The target is 4a-hydroxytetrahydrobiopterin dehydratase from a seed plant. Its binding site consists of an exposed β-strand edge, the loops at either end and an adjacent helix.

Target sequence: MADLTSKKCVPCDSKDIRPMSEQSANELLAQVQGWNLLSEGGVMKLHRSCKVKSFTKGLEFFQLVADVAEAEGHHPDLHLVGWNNVKIDIWTHSVGGLTENDFILAAKINSLHVEHLLRRKAVA

Starting 68-residue minibinder: MDAIARLSLDRRTGNYRLEIKSPDGRLRIEIERRGRPRDALRDFRSFLRRVRRFARGFNARWESIEIQ

This is the structural model for those sequences.
Amino acid sequence: MADLTSKKCVPCDSKDIRPMSEQSANELLAQVQGWNLLSEGGVMKLHRSCKVKSFTKGLEFFQLVADVAEAEGHHPDLHLVGWNNVKIDIWTHSVGGLTENDFILAAKINSLHVEHLLRRKAVA
Amino acid sequence: MDAIARLSLDRRTGNYRLEIKSPDGRLRIEIERRGRPRDALRDFRSFLRRVRRFARGFNARWESIEIQ
Repeated sequence: MADLTSKKCVPCDSKDIRPMSEQSANELLAQVQGWNLLSEGGVMKLHRSCKVKSFTKGLEFFQLVADVAEAEGHHPDLHLVGWNNVKIDIWTHSVGGLTENDFILAAKINSLHVEHLLRRKAVA
Repeated sequence: MDAIARLSLDRRTGNYRLEIKSPDGRLRIEIERRGRPRDALRDFRSFLRRVRRFARGFNARWESIEIQ
């Protein structure tokens, strides 16, 4: 598959775009580390949670995410709860589910240089 | 995008709540900070400045800013 970060989201106002099957979504999920599939109210979404180092750094993180979203024309649901708990949901509202745009956005969010904003988890 | 922003601060609990939503549901941002009453007003001016700048990135209009 082509690298998701090299792609551009297409406009999603669409009668012509249908939601992805669960199988197709699972295949793309391998390309976006840290994201999970979540079904809410019959809508499949990409979901990621993480902790930021402080509330102010959470706002900085959301601004960086927003810059990517504006550039792509595709927007996530962003939640900062408590002082440091971030939840990000991505889905395509016009189709009520997932499209490749959601995975493109997730991959570009993963490529942000945000280590200084996030609390580090131990990884191998 | 035509977003609507609402901000509230409860001085008794120190809790802030910012909502930025579009009428069509495309944009949804929800920010809650749970804090201490002692810290609520000290940080509020800086908080307000930051969230106003943040909300401008979404072309948001302010429906309310409330301090209780």

All structures and outcomes below come from computational models of the complex, not from measurement. In the starting model, Arg28, Glu30 and Glu32 of the binder's third strand form backbone hydrogen bonds with target Leu78, Leu80 and Gly82. Binder Ile29 and Ile31, with Phe47, Arg50, Phe54 and Phe58 from the helix, cover a largely hydrophobic surface that includes target Phe55, Leu59, Phe62 and Ala66. Each step mutates the parent sequence, meaning the best design so far.

Step 1 makes R26S at the start of the third strand, and the design ranks higher. The arginine only grazes target His75 and His93, and the serine is similarly peripheral, near His75 and Pro76. Binder Arg33 also loses contact with target Phe55, so the contacts do not explain the gain. R26S is carried forward.

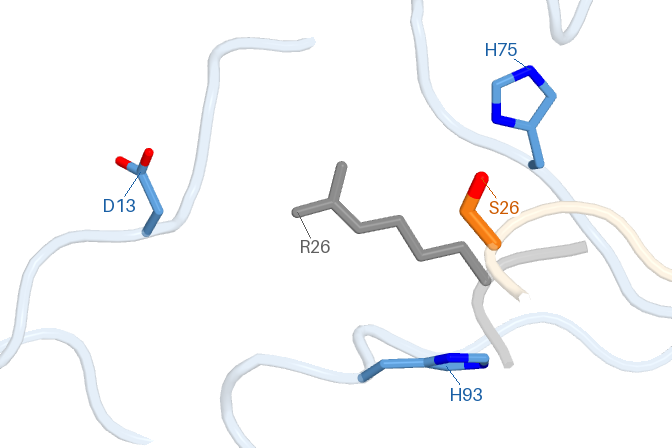
R26S near target Asp13, His75 and His93, with the old side chain gray, the new one orange and target residues blue. Only one of the repeated predictions is pictured each time, with dashes for its possible hydrogen bonds; the text goes by what most predictions agree on, which may be fewer bonds.

Step 2 combines E19L, L27F and A40L, which together are predicted to be beneficial. On the third strand, Leu27 touches target His75, whereas the larger Phe27 also reaches Ala66 and Pro76. The ring plausibly fills the space between the target's helix and loop, although its effect is not isolated. Positions 19, in the second strand, and 40, in the helix, stay off the interface. All three mutations are kept.

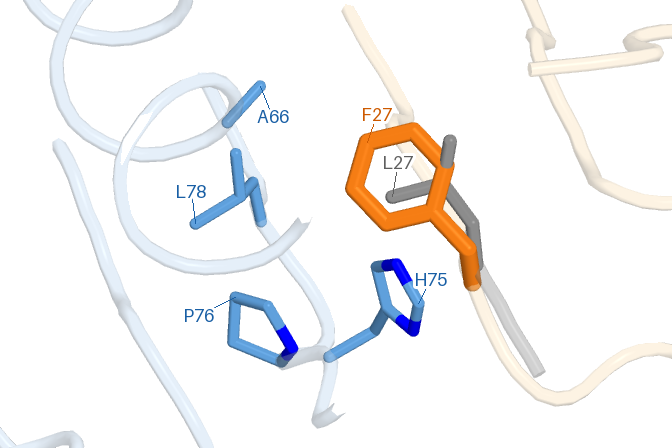
L27F with target Ala66, His75, Pro76 and Leu78.

In step 3, S22Y and E30H make the modelled interaction stronger. Loop residue Ser22 has no persistent partner, but Tyr22 hydrogen-bonds to target Glu70 and rests against His75, using both its hydroxyl and its ring. His30 preserves the strand pairing and the contact with target His79, while binder Met1 loses a contact with Glu70. The tyrosine seems the likelier contributor, but the two mutations are untested separately and both enter the parent sequence.

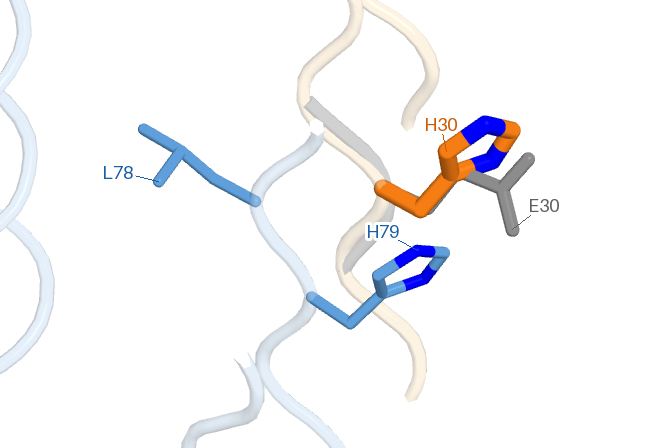
E30H beside target Leu78 and His79.

Step 4 introduces S26N, R33I and R50D, and predicted binding is much weaker. Asn26 remains peripheral. Near the end of the third strand, Arg33 contacts target Phe55 in the current parent sequence, and Ile33 keeps this while adding Trp83. In the helix, Arg50 lies against target Phe55 and Leu59, which the shorter Asp50 only brushes. Losing that cover may matter in this combination, and the set is discarded.

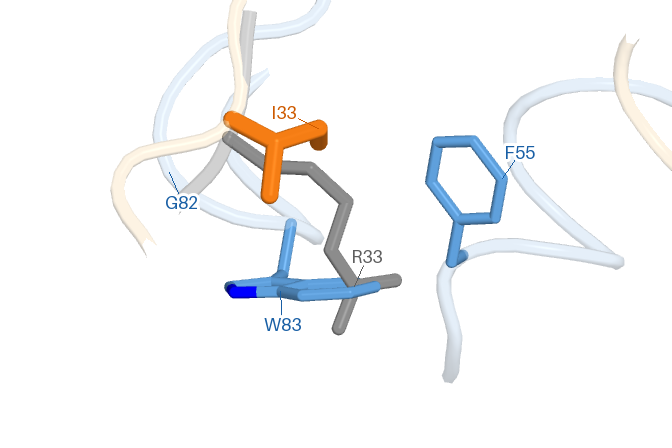
R33I with target Phe55, Gly82 and Trp83.

With I31F, R33W and G57Y, step 5 ranks far lower. The binder adopts a different pose, in which none of the new aromatic residues consistently engages the target. Gone are the contacts of Ile31 with target Phe55 and Leu80, of Arg33 with Phe55, and the slight approach of helix residue Gly57 to Gln63. The added bulk probably cannot fit the original arrangement. The parent sequence stands.

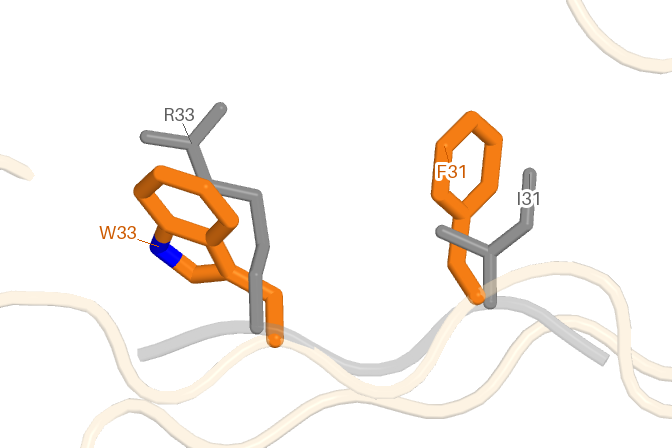
I31F and R33W, with the old binder laid onto the new pose and no target residue close enough to draw.

Step 6, comprising G25H, H30Y and F54V, is predicted to be strongly deleterious. In the loop, His25 turns a faint contact with target His93 into a backbone hydrogen bond, and Tyr30 retains the strand pairing while adding target Val81. However, Val54 keeps only Leu59 of the two target residues beneath Phe54, giving up Phe62. Although binder Ile31 picks up Phe62, Phe27 loses target Ala66 and Leu78. The lost aromatic packing may outweigh the additions, and nothing is retained.

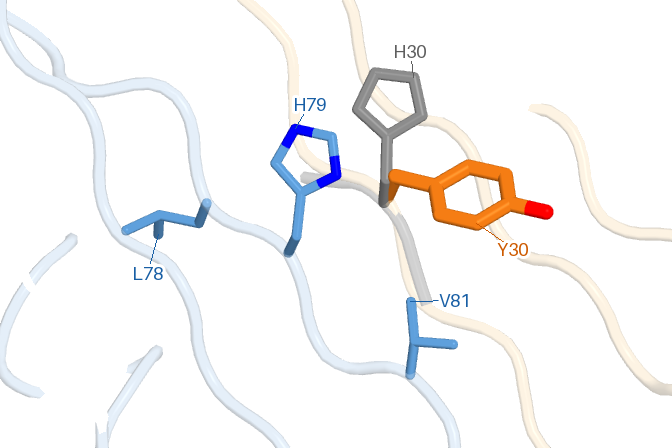
H30Y alongside target Leu78, His79 and Val81.

Step 7 tests S26A, I29W and H30L, and the design ranks far lower. The complex cannot be modelled reliably, so the new contacts are unknown. In the parent sequence, Ile29 sits against target Phe62 and Leu78, where a tryptophan might crowd the paired strands apart. Replacing His30, the partner of target His79, or Ser26 could also contribute. All three mutations are dropped.

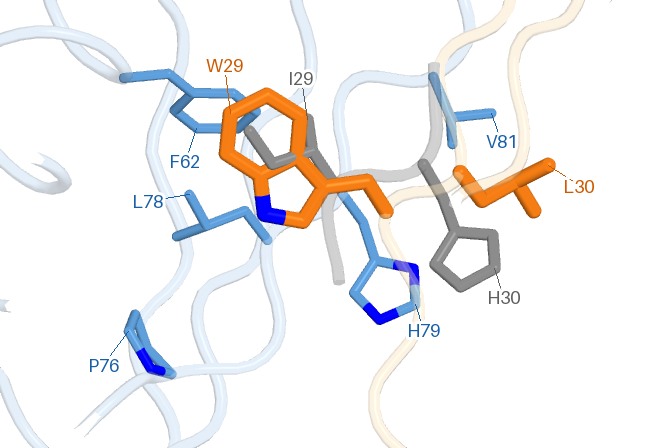
H30L and I29W with target Phe62, Pro76, Leu78, His79 and Val81.

In step 8, R33A and R50D make the modelled interaction much weaker. Both arginines lie against target Phe55, whereas Ala33 contacts Trp83 instead and Asp50 finds no lasting partner. Binder Tyr16 now reaches Phe55 and Pro37 reaches Trp83, but these contacts apparently fail to replace the cover given by the two long side chains. The parent sequence is unchanged.

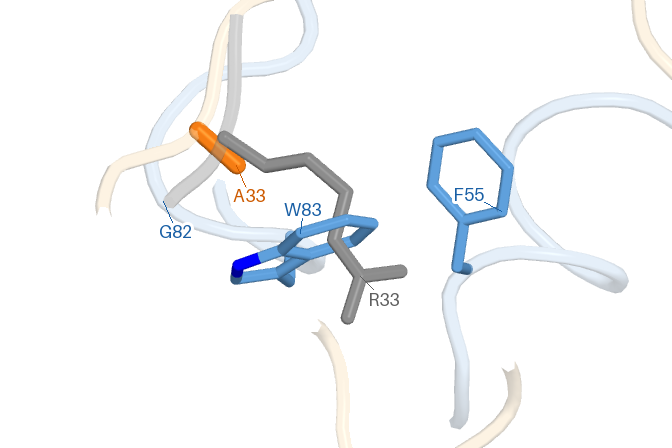
R33A near target Phe55, Gly82 and Trp83.

Step 9 brings together Y22I, R50K and F54E and is predicted to be severely damaging. No dependable binding geometry emerges, leaving only the old contacts to reason from. Isoleucine cannot reproduce the hydrogen bond from Tyr22 to target Glu70, and Glu54 would put a charge against hydrophobic Leu59 and Phe62. Either seems more disruptive than the conservative lysine substitution. The variant is set aside.

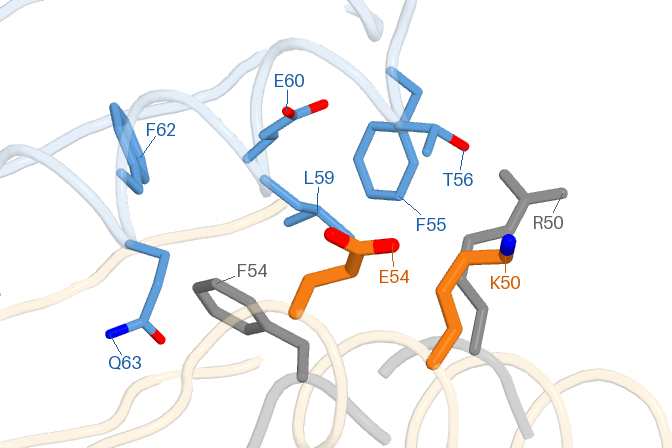
F54E and R50K with target Phe55, Thr56, Leu59, Glu60, Phe62 and Gln63.

Step 10 repeats R33A and R50D alongside the helix mutations S46R and F58L, and predicted binding is stronger. Ala33 again exchanges target Phe55 for Trp83, but Asp50 now contacts Phe55 and hydrogen-bonds to Thr56. Binder Arg34 gains a backbone hydrogen bond to target Trp83, Asp43 meets the same residue, and Ile31 reaches Leu59. Arg46 has no stable target contact, and Leu58 only skims target Gln63 and Ala66, whereas Phe58 rested on Ala66.

Because step 8 shares the same parent sequence, S46R, F58L or both must account for the reversal. Arg46 might stabilize Asp50 from one helical turn away, or the smaller Leu58 might let the helix settle differently. All four mutations are adopted.

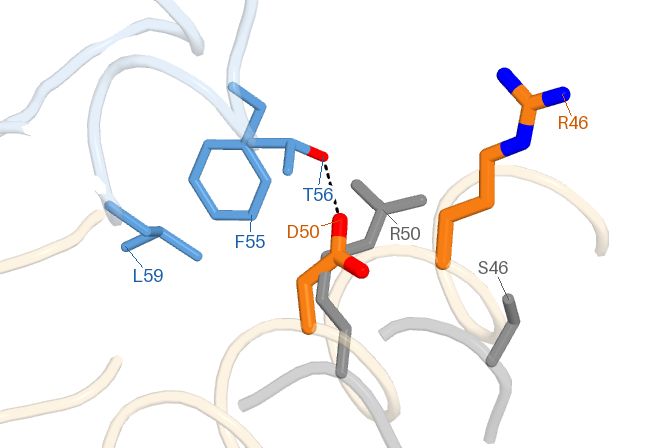
R50D and S46R with target Phe55, Thr56 and Leu59.

F44W and G57R, both in the helix, make up step 11, which ranks lower. Position 44 is outside the interface with either ring. Arg57 contacts target Gln63 more fully than glycine does, but binder Ile31 loses target Leu59. Trading a hydrophobic contact for one with a polar residue may be unfavorable, and neither mutation is kept.

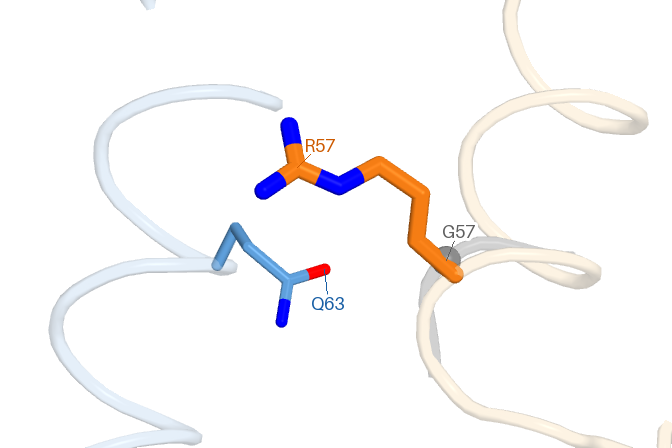
G57R next to target Gln63.

Step 12 applies F27W, F44W and D50H, and the modelled interaction gets far weaker. Phe27 nestles among target Ala66, His75, Pro76 and Leu78, yet Trp27 holds none of these contacts, suggesting that the indole is too large. His50 touches target Thr56 but lacks the aspartate's hydrogen bond and Phe55 contact. Trp44 again has no target partner, and binder Asp43 leaves Trp83. The parent sequence is retained.

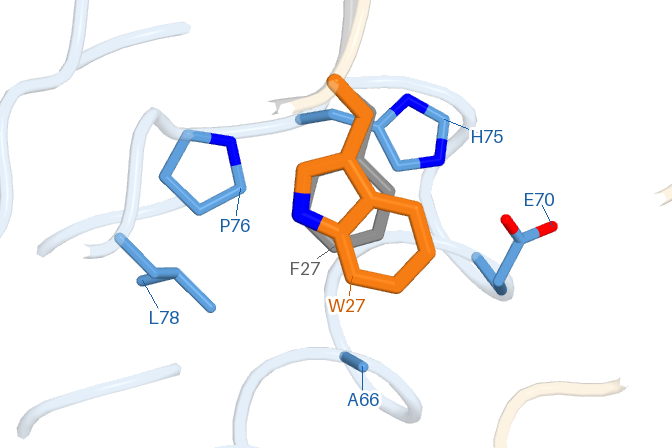
F27W with target Ala66, Glu70, His75, Pro76 and Leu78.

In step 13, Y16Q and N59G are predicted to be roughly neutral. On the second strand, Tyr16 leans on target Trp83, which Gln16 scarcely reaches, while loop position 59 stays clear of the target. Binder Asp43 also loses Trp83, and Asp50 its hydrogen bond to Thr56, so these interactions appear dispensable. The mutations are not carried forward.

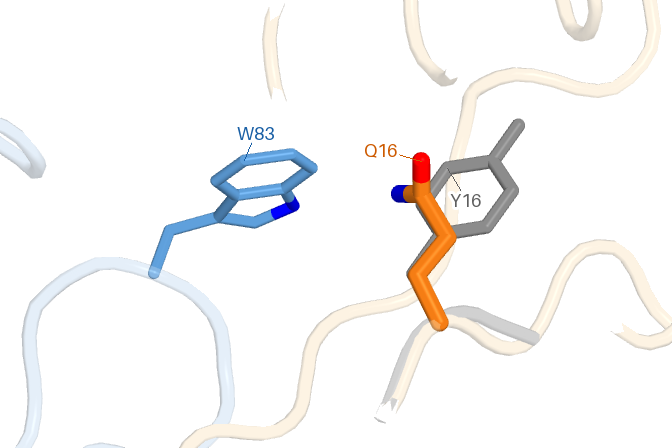
Y16Q beside target Trp83.

Step 14 introduces L18A in the second strand, D39S in a loop and E63V in the fourth strand, a set predicted to be advantageous. None of these positions engages the target consistently, before or after. Elsewhere, binder Ile31 and Asp43 lose target Leu59 and Trp83, respectively, and Asp50 loses its hydrogen bond to Thr56. The contacts leave the gain unexplained, though an effect on the binder's own fold is possible. This variant becomes the parent sequence.

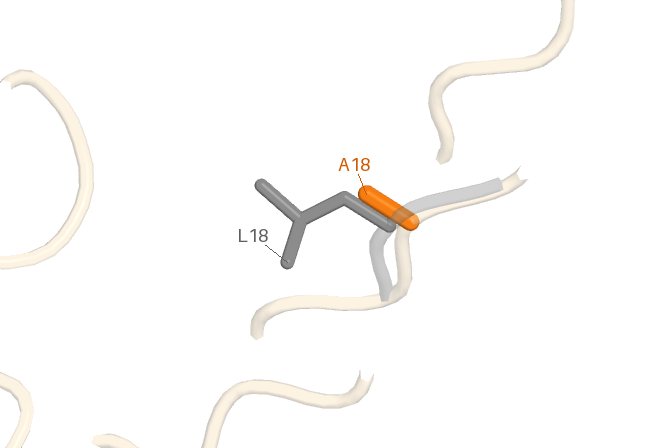
L18A, with no target residue close enough to draw.

Step 15 makes F54L alone, which is predicted to be tolerated, ranking about the same. Leu54 keeps the contacts with target Phe62 and Gln63 but gives up Leu59. A sizeable aliphatic side chain therefore seems able to stand in for the ring. The parent sequence keeps Phe54.

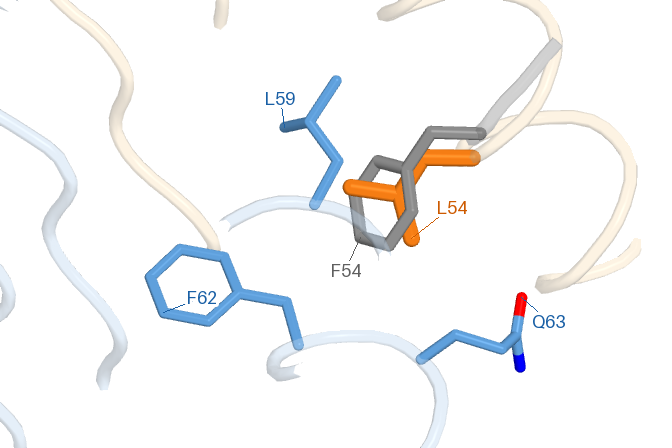
F54L with target Leu59, Phe62 and Gln63.

Step 16 pairs Y22W with I31L, and predicted binding is much weaker. Trp22 loses the tyrosine's hydrogen bond to target Glu70 and its contact with His75. Leu31 faces target Leu59, Phe62 and Leu80, whereas Ile31 meets Phe55. New hydrogen bonds from binder Gly25 to target His93 and from His30 to His79 do not compensate. The missing hydroxyl, the altered branching or both could be responsible, and the pair is rejected.

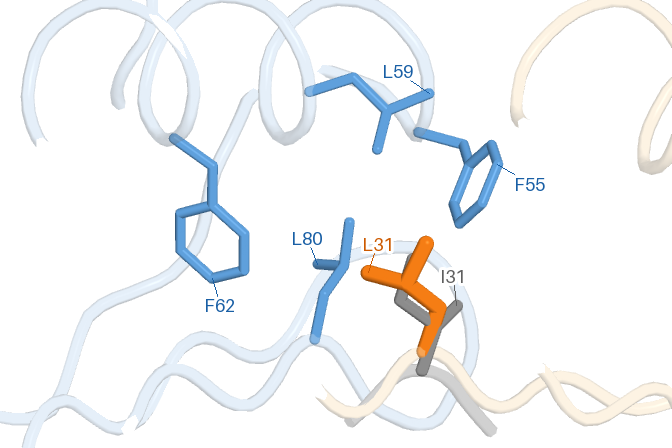
I31L among target Phe55, Leu59, Phe62 and Leu80.

The best design is that of step 14, which ranks far above the start and has a confidently predicted interface. It carries L18A, E19L, S22Y, R26S, L27F, E30H, R33A, D39S, A40L, S46R, R50D, F58L and E63V.

Final sequence: MDAIARLSLDRRTGNYRALIKYPDGSFRIHIEARGRPRSLLRDFRRFLRDVRRFARGLNARWVSIEIQ

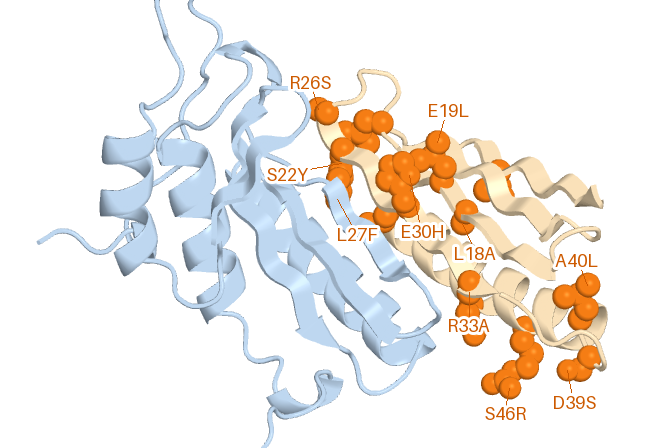
The final complex, with the target pale blue, the binder pale orange and side chains that differ from the start as orange spheres.

Against this target, the predictions favor a binder strand whose backbone pairs with target Leu78, Leu80 and Gly82 through positions 28, 30 and 32, flanked by closely fitting hydrophobic side chains. Binder Ile29 covers target Phe62 and Leu78, while Ile31, Phe47 and Val51 surround Phe55. Position 54 suits phenylalanine or leucine against target Phe62. At one end of the strand, the favored designs place Phe27 between target Ala66 and Pro76 and offer the Tyr22 hydroxyl to Glu70, with serine preferred over arginine at 26. At the other, Ala33 and Arg34 meet target Trp83, although Ala33 and Asp50 are favored only in the company of Arg46 and Leu58.

The predictions disfavor combinations that put larger aromatics at binder positions 27, 29 or 31, replace Tyr22, or place valine or glutamate at 54, though none of these changes is tested alone. Extra contacts at the rim are not expected to make up for a disturbed core.